# Reading a Binder Interface, One Variant at a Time: Four Helices Against a DUF504 Domain

Our target is a DUF504 domain-containing protein from Archaea.

Target sequence: MAELKGKSVRSVINRVLWDHSMSPEDFKAVYADRFEGSCKEFSLADVERIEGSFIILKSGTLIPLHRIRKIYDAKTGETMISR

Starting binder sequence: MSREEIAELAASRIIDAKLEYWRRELGYSEEEVERRRRSYEGRRESIRRQARAARSYEEVVAVLRRFREEAGEAGSLSSLGPVFDELEELAARQ

A model of the two together, with the target as the first chain:
Amino acid sequence: MAELKGKSVRSVINRVLWDHSMSPEDFKAVYADRFEGSCKEFSLADVERIEGSFIILKSGTLIPLHRIRKIYDAKTGETMISR
Amino acid sequence: MSREEIAELAASRIIDAKLEYWRRELGYSEEEVERRRRSYEGRRESIRRQARAARSYEEVVAVLRRFREEAGEAGSLSSLGPVFDELEELAARQ
């Protein structure tokens, strides 16, 4: 069994992107939108990469890691991280 | 081998290793493996794009090492480590 890494948003996203047992299309992230007053959601299949403290989506959207509130498996309902 | 060809190989070999692991080790059906292959086309393209952005073979090696670090952080090196070994050596010998 692979050794568990400390749970951070970065490590959870990288696990979903690289772990051979996971498919990014099954996972969603919820982030706070400071200007809309509500949360928004994106699929981890839309993630291009993480650079520094930002998630870069394939659309070009930059989302700061610190705004992520939840990452969950939409197929099973399992929460990977919530804060 | 050209940088472009190495980028194609990286995208192919990394994703194929994930798919083979699912089929062989997790017992996924051919239908389920094919569904995941399709869902990984965006990831394959992302890997290809990042590797093709390198402007020298030295930079290709650096990109591949970054991918290895990310995969290691995710705990995936048991299946992907040999693939990274092969790709990095290939790029470094150009």

Every structure and every binding effect I describe today comes out of a computer model; none has been measured at the bench.

## Helices 1 to 3 of the binder

We begin with three mutations on the starting design: Lys18→Val in helix 1, and Glu32→Pro and Ser46→Glu in helix 2. What did the old residues touch? We can't say, because the model doesn't place the starting binder on the target with any confidence. This variant is computed to be unfavorable, and plainly so. Its own placement is just as uncertain, so contacts can't explain the result. One suspect is Pro32, since proline tends to disrupt a helix. The starting design stays the best design so far.

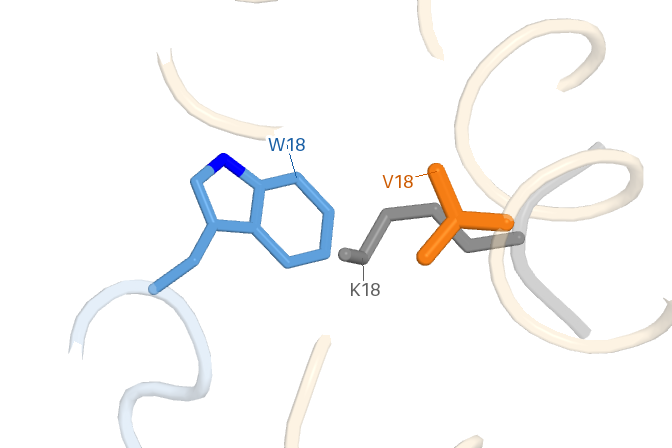
Close-up of Lys18→Val, with the old binder laid onto the new pose and the target's Trp18 drawn; the old side chain is gray, the new one orange and the target's residues blue. Here and below, any dashes link polar atoms that lie close in one sampled model; some don't hold up in repeat predictions, and the text doesn't count them.

Back to the starting design, and position 18 again. Now we try Lys18→Met and Trp22→Ala in helix 1, with Phe67→Met in helix 3. The old contacts are still unknown. This combination is computed to be strongly favorable, and it becomes the best design so far. It also gives us a confident predicted pose to read. Binder Met18 lies against the target's Trp18 and His20, and Met67 also meets Trp18, while Ala22 makes no lasting contact. A likely contribution is greasy, flexible methionine suiting a large aromatic surface, though the three mutations arrive together and we can't divide the credit.

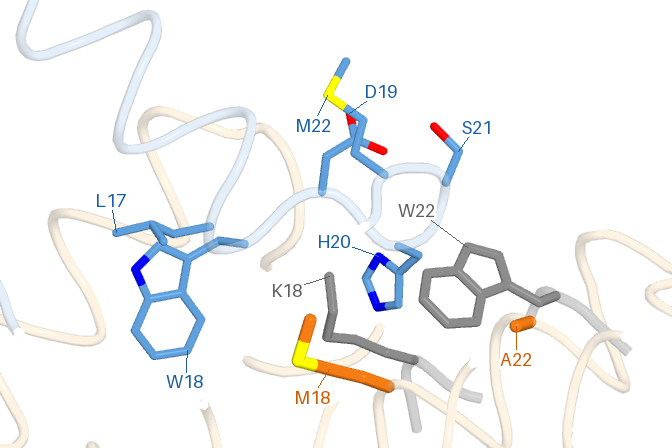
Close-up of Lys18→Met and Trp22→Ala, with the target's Leu17, Trp18, Asp19, His20, Ser21 and Met22 drawn.

## Helix 2 and the target's strand at Glu48

Now we move to the other end of the interface. In helix 2, the binder's Ser46 hydrogen-bonds to the target's Glu48, both side chain and backbone. Gln50 hydrogen-bonds to the Glu48 backbone and rests on the target's Arg49. The variant carries Ser46→Ala and Gln50→Ile. The pair is computed to be unfavorable, by a plain margin, so both mutations are dropped. Ala46 now only grazes Glu48; Ile50 still packs against Glu48 and Arg49, but without the hydrogen bond. The probable reason is that neither new side chain can hydrogen-bond at this polar edge.

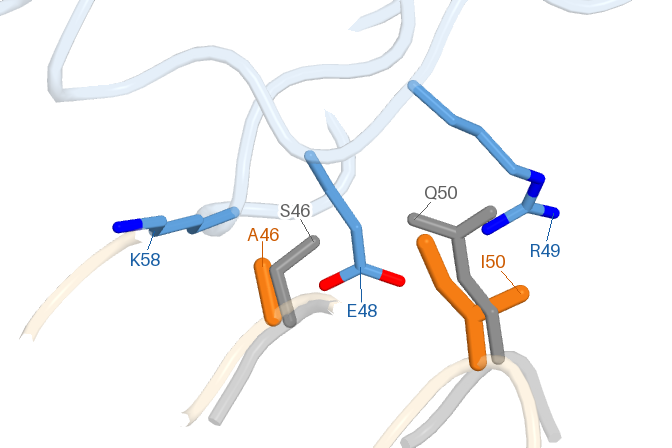
Close-up of Gln50→Ile and Ser46→Ala, with the target's Glu48, Arg49 and Lys58 drawn.

What if position 46 stays polar? The next variant has Ser46→Asn, together with Ile47→Met in helix 2 and Ala71→Glu in helix 3. In the best design so far, Ser46 keeps its hydrogen bonds to Glu48, while Ile47 and Ala71 both pack on the target's Trp18. Together, these changes are computed to be strongly unfavorable, and we set them aside. The confident pose is lost, so there are no new contacts to trust. Ala71→Glu may be part of the problem, because it puts a larger, charged side chain beside an aromatic ring.

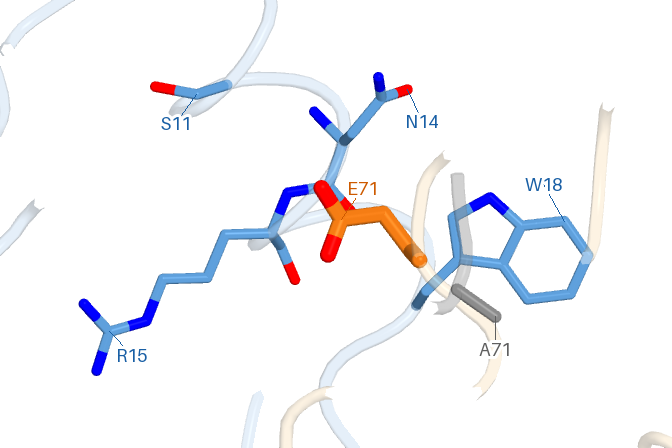
Close-up of Ala71→Glu, with the variant laid onto the earlier design's pose and the target's Ser11, Asn14, Arg15 and Trp18 drawn.

## The loop from Asp19 to Pro24

Next come Val33→Ile and Tyr40→Leu in helix 2, and Ser76→Thr in helix 4. Val33 has no lasting contact with the target. Tyr40 hydrogen-bonds to the backbone of the target's Met22 and packs on Pro24, and Ser76 hydrogen-bonds to the backbone of Trp18. So we are giving up visible contacts. Would you accept that trade? The model does: the variant is computed to be favorable, by a plain margin, and all three mutations go forward. Leu40 and Ile33 make no lasting contact, while Thr76 packs on His20. Elsewhere, binder Arg36 gains a hydrogen bond to the Asp19 backbone, and binder Glu73 comes up against the target's Arg10. That last pairing of opposite charges may help, but the contacts don't settle which mutation matters.

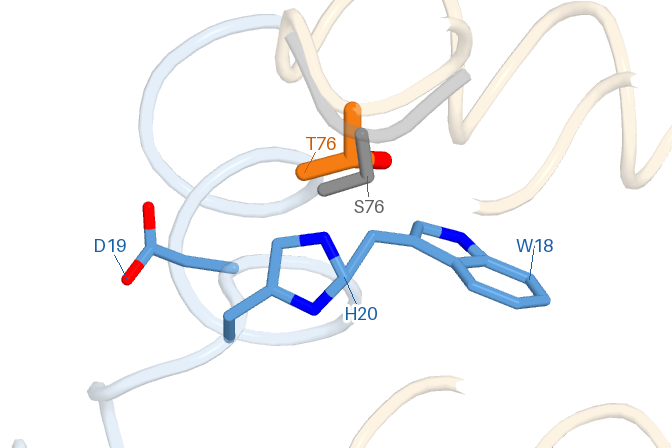
Close-up of Ser76→Thr, with the target's Trp18, Asp19 and His20 drawn.

On this new best design so far, we look at Tyr21→Asp in helix 1, Arg49→Val in helix 2 and Ala71→Met in helix 3. Binder Tyr21 packs on the target's His20, binder Arg49 forms a salt bridge with Glu48, and Ala71 sits against Trp18. The computed effect of the three is strongly unfavorable, and none is kept. No confident pose survives. A reasonable inference is that valine costs the charge pairing with Glu48, though the other two changes could matter as much.

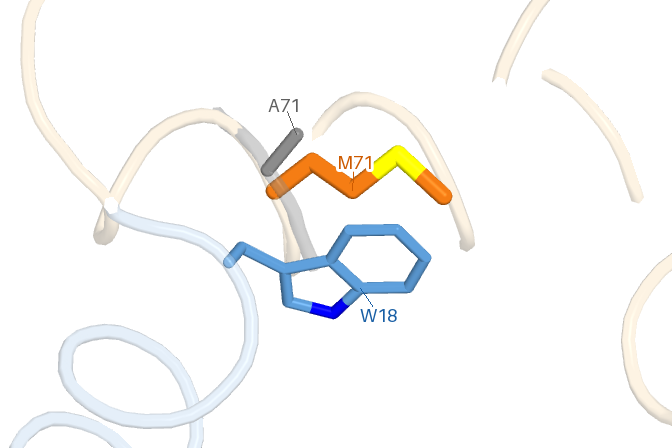
Close-up of Ala71→Met, with the target's Trp18 drawn.

Staying near the loop, we take Leu26→Phe in helix 1, Tyr28→Val just after it, and Met67→Ile in helix 3. Leu26 packs on His20 and Ser21, Tyr28 only brushes Ser21, and Met67 covers Trp18. Again the variant is computed to be strongly unfavorable, and the best design so far stands. With the confident placement gone, the contacts can't tell us which change is responsible.

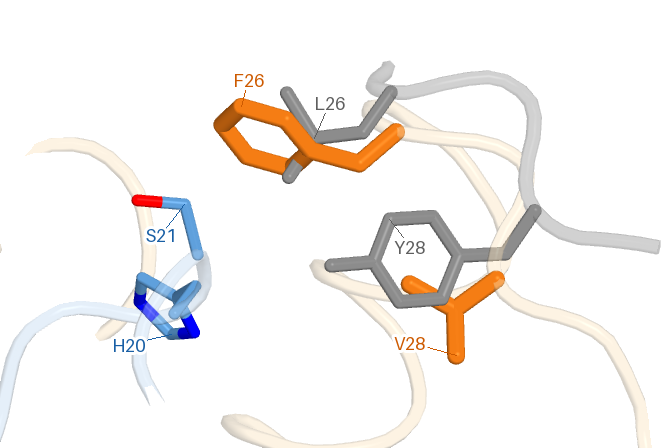
Close-up of Leu26→Phe and Tyr28→Val, with the target's His20 and Ser21 drawn.

Here is a gentler change at position 21: Tyr21→Phe, accompanied by Met67→His and Glu70→Ala in helix 3. Tyr21 packs on His20 and Met67 on Trp18. Glu70 touches Asn14 and Trp18, and hydrogen-bonds to Trp18. This one, too, is computed to be strongly unfavorable, and it goes no further. Yet the pose remains readable: Phe21, His67 and Ala70 keep the packing of their predecessors. What disappears is the Glu70 hydrogen bond, which alanine can't make, and that is a plausible cost. Binder Arg43 also shifts, losing its hydrogen bond to the Leu17 backbone.

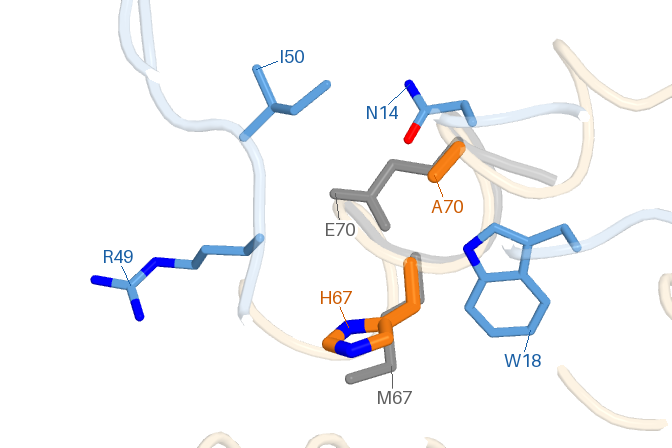
Close-up of Glu70→Ala and Met67→His, with the target's Asn14, Trp18, Arg49 and Ile50 drawn.

## Helix 4 and the target's Trp18

Helix 4 also reaches Trp18, through Leu80 and Phe84. We mutate both, Leu80→Ser and Phe84→Met, along with Arg66→Leu in helix 3. Binder Arg66 sits near the target's Arg49, positive beside positive, so removing it might look attractive. As a set, however, the mutations are computed to be strongly unfavorable, and the best design so far is unchanged. The pose is no longer confident. Small, polar Ser80 is probably a poor replacement for leucine against an aromatic ring.

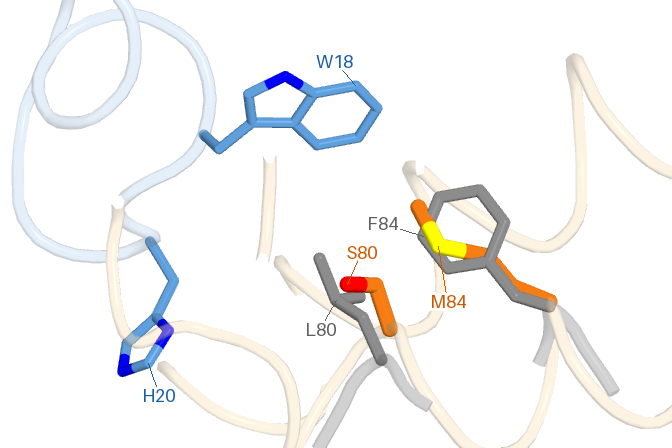
Close-up of Phe84→Met and Leu80→Ser, with the target's Trp18 and His20 drawn.

The following variant combines Ile14→Met and Tyr21→Phe in helix 1 with Arg49→Gln in helix 2. Ile14 just grazes Trp18, Tyr21 packs on His20, and binder Arg49 holds its salt bridge with Glu48. Strongly unfavorable is the computed verdict, so we return to the best design so far. The placement is uncertain once more. Glutamine is polar but uncharged, so the loss of the salt bridge may again contribute.

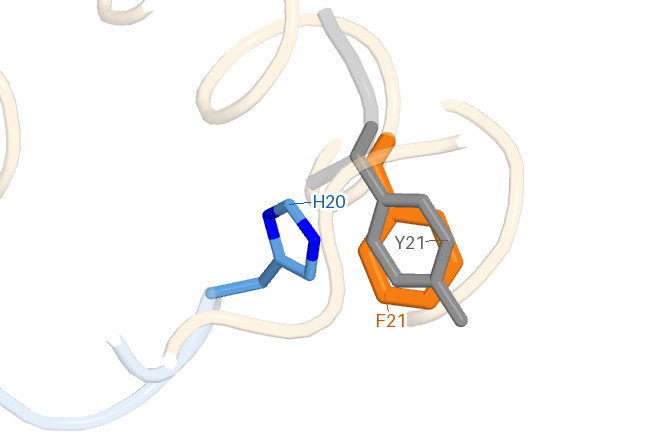
Close-up of Tyr21→Phe, with the variant laid onto the earlier design's pose and the target's His20 drawn.

Now Tyr21→Pro in helix 1, Arg66→Lys in helix 3 and Phe84→Tyr in helix 4. The old residues are familiar: Tyr21 on His20, binder Arg66 near the target's Arg49, Phe84 on Trp18. The combination is computed to be strongly unfavorable, and all three mutations are discarded. There is no confident pose to inspect. Proline within helix 1 is a likely source of trouble, while Arg66→Lys leaves the like charges in place.

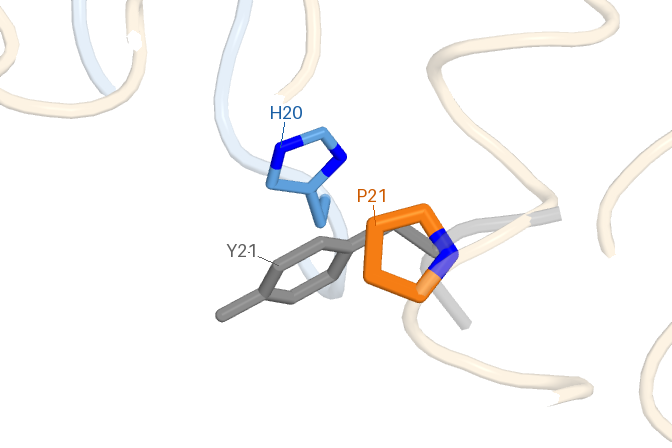
Close-up of Tyr21→Pro, with the variant laid onto the earlier design's pose and the target's His20 drawn.

Position 84 comes up again, with Phe84→Ile in helix 4 and Val60→Leu in helix 3. Phe84 packs on Trp18; Val60 makes no lasting target contact. Before I continue, make a guess. The pair is computed to be favorable, by a plain margin, and becomes the best design so far. Surprisingly, neither Ile84 nor Leu60 makes a steady contact, and Ala71 and Ala74 lose contacts with Trp18 and the target's Arg15, respectively. The interface contacts therefore don't explain the gain.

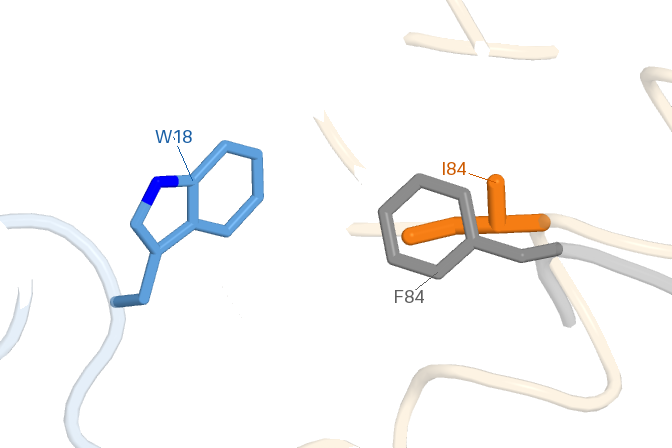
Close-up of Phe84→Ile, with the target's Trp18 drawn.

## From Trp18 to His20, across three helices

From this design we change Ile14→Thr in helix 1 and Ser79→Ala in helix 4. Ile14 barely reaches Trp18, but Ser79 hydrogen-bonds to His20. The double mutation is computed to be strongly unfavorable, so neither change is retained. The confident pose is gone. Alanine lacks the hydroxyl needed for the His20 hydrogen bond, which may be part of the cost.

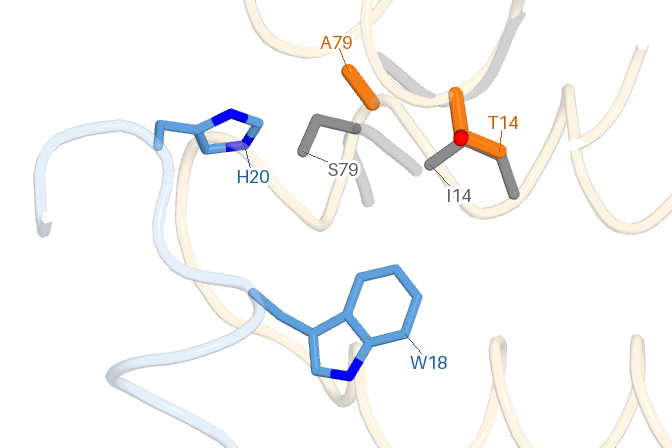
Close-up of Ser79→Ala and Ile14→Thr, with the variant laid onto the earlier design's pose and the target's Trp18 and His20 drawn.

Next, Arg43→Met in helix 2 and Met67→Leu in helix 3. Arg43 hydrogen-bonds to the Leu17 backbone and packs on Leu17 and Pro24; Met67 packs on Trp18. The model computes a strongly unfavorable effect, and we keep the best design so far. Met43 now rests on Leu17 and Trp18, and Leu67 still covers Trp18. Packing survives, then, but methionine can't replace arginine's hydrogen bond, and that is the likeliest visible loss.

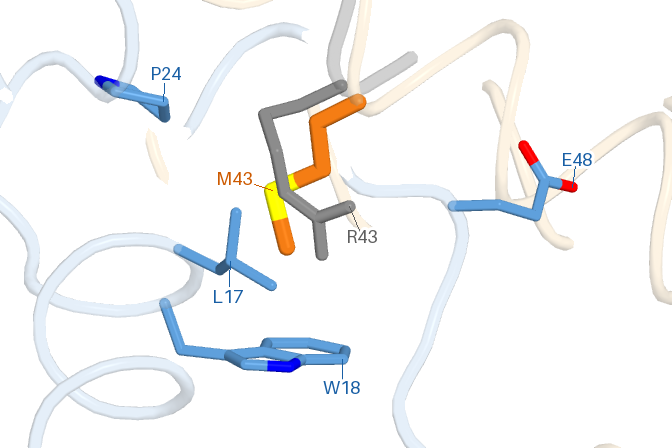
Close-up of Arg43→Met, with the target's Leu17, Trp18, Pro24 and Glu48 drawn.

We revisit Leu26→Phe, now with Arg66→Gln and Ala74→Ser in helix 3. Leu26 packs on His20, binder Arg66 sits near the target's Arg49, and Ala74 packs on Trp18. Even with the like charges relieved, the variant is computed to be strongly unfavorable and is not carried forward. Phe26 touches both His20 and Ser21, Gln66 has no steady contact, and Ser74 moves onto the target's Arg15. These modest shifts don't account for so large an effect.

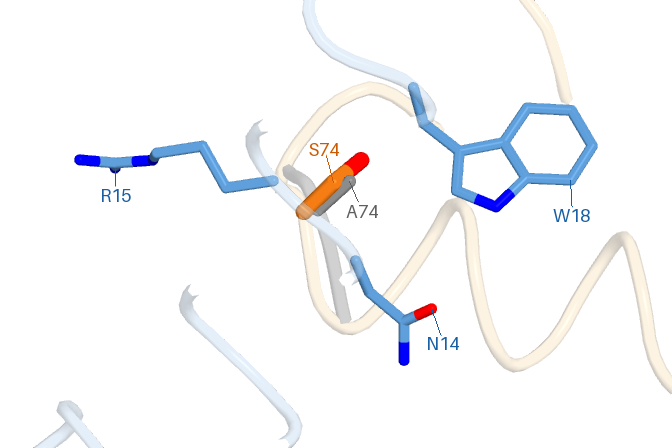
Close-up of Ala74→Ser, with the target's Asn14, Arg15 and Trp18 drawn.

Ala74→Ser returns alongside Ala17→Val in helix 1 and Arg43→Tyr in helix 2. Ala17 lightly touches His20, Arg43 holds the Leu17 backbone, and Ala74 packs on Trp18. Here as well, the computed effect is strongly unfavorable, leaving the best design so far in place. The pose loses its confidence. Tyrosine lacks arginine's positive charge and may not replace its contacts, but the other mutations cloud the picture.

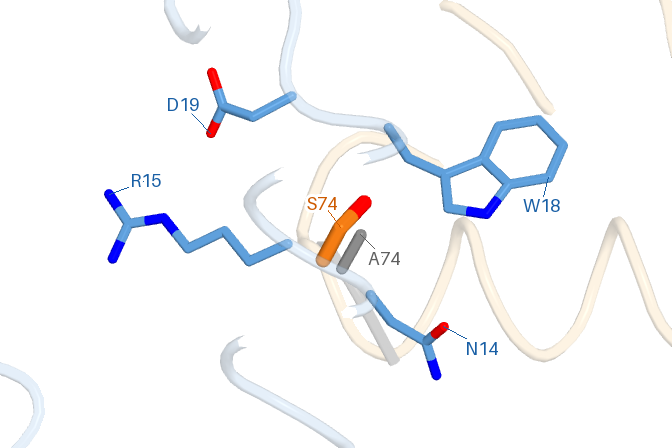
Close-up of Ala74→Ser, with the target's Asn14, Arg15, Trp18 and Asp19 drawn.

Consider three larger side chains: Ser39→His in helix 2, and Ala71→Phe and Glu73→Tyr in helix 3. Ser39 skims Ser23 and Glu25, Ala71 skims Trp18, and Glu73 packs on the target's Arg10 and hydrogen-bonds to Asn14. The set is computed to be strongly unfavorable, and it is dropped. No dependable contacts remain. Tyr73 gives up the negative charge beside Arg10, a plausible part of the loss.

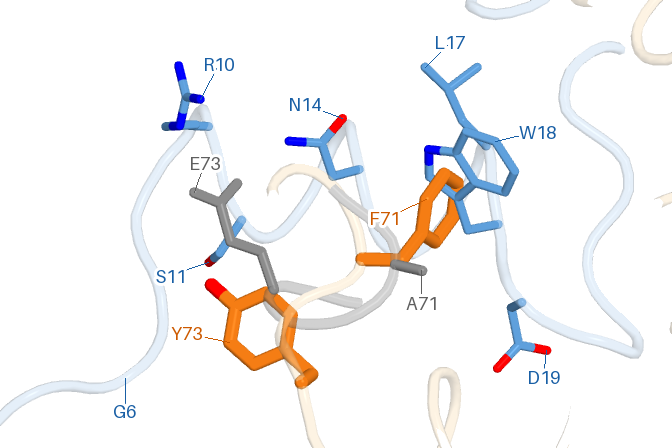
Close-up of Glu73→Tyr and Ala71→Phe, with the variant laid onto the earlier design's pose and the target's Gly6, Arg10, Ser11, Asn14, Leu17, Trp18 and Asp19 drawn.

Finally we reverse a residue, Met18→Lys in helix 1, with Thr76→Ser and Ser79→Gly in helix 4. Met18 packs on Trp18, Thr76 packs on His20, and Ser79 hydrogen-bonds to His20. This variant is computed to be strongly unfavorable, so Met18, Thr76 and Ser79 stay. Lys18 does find hydrogen bonds to the backbone of Trp18 and Asp19, and Ser76 packs on Trp18 and hydrogen-bonds to the Asp19 backbone. Gly79 has no steady contact. Losing methionine's greasy cover over Trp18 probably outweighs the new hydrogen bonds.

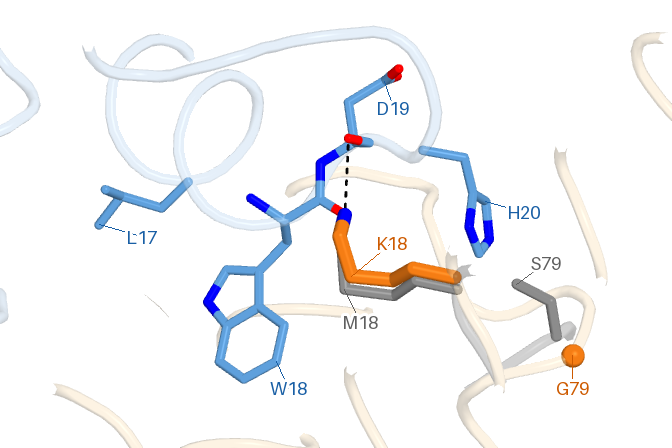
Close-up of Met18→Lys and Ser79→Gly, with the target's Leu17, Trp18, Asp19 and His20 drawn.

## The whole interface, and what this target wants

The best design overall is the one completed by Val60→Leu and Phe84→Ile. It also carries Lys18→Met, Trp22→Ala, Phe67→Met, Val33→Ile, Tyr40→Leu and Ser76→Thr, and is computed to be strongly favorable relative to the start.

Final binder sequence: MSREEIAELAASRIIDAMLEYARRELGYSEEEIERRRRSLEGRRESIRRQARAARSYEELVAVLRRMREEAGEAGTLSSLGPVIDELEELAARQ

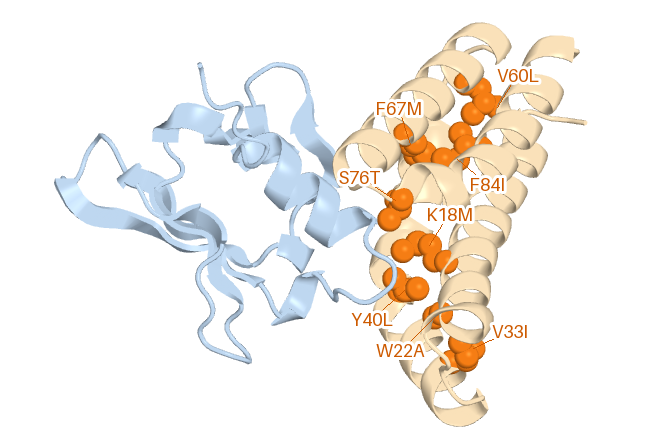
The whole final complex, with the target in pale blue, the binder in pale orange, and the side chains that differ from the start shown as orange spheres.

So what do the predictions favor? First, greasy cover for the target's Trp18. Met18, Ile47, Met67 and Leu80 provide it, with small Ala74 fitting alongside. Replacements at these positions all fall in unfavorable variants, apart from the changes that installed Met18 and Met67. At position 71, small alanine is favored over Glu, Met or Phe.

Second, company for His20. Tyr21, Leu26 and Thr76 pack there, and Ser79 adds a hydrogen bond. Neither Asp, Phe nor Pro at position 21 appears in a favorable variant.

Third, polar and charged partners around that center. Ser46 and Gln50 hydrogen-bond at Glu48, and binder Arg49 pairs with its charge. Arg43 holds the Leu17 backbone, Arg36 reaches along the loop from Asp19 to Ser23, Glu70 hydrogen-bonds to Trp18, and Glu73 faces Arg10.

What should we avoid? The predictions advise against proline inside the helices, polar replacements for the greasy residues on Trp18, and uncharged ones at binder positions 43 and 49. They also warn against simple contact counting: Tyr40 and Phe84 both touch the target, yet Leu40 and Ile84 arrive in favorable variants. Nor does removing binder Arg66 from beside the target's Arg49 help in any combination tried.

Keep one doubt in view. Every variant here combines at least two mutations, so these are patterns across groups, not verdicts on single residues.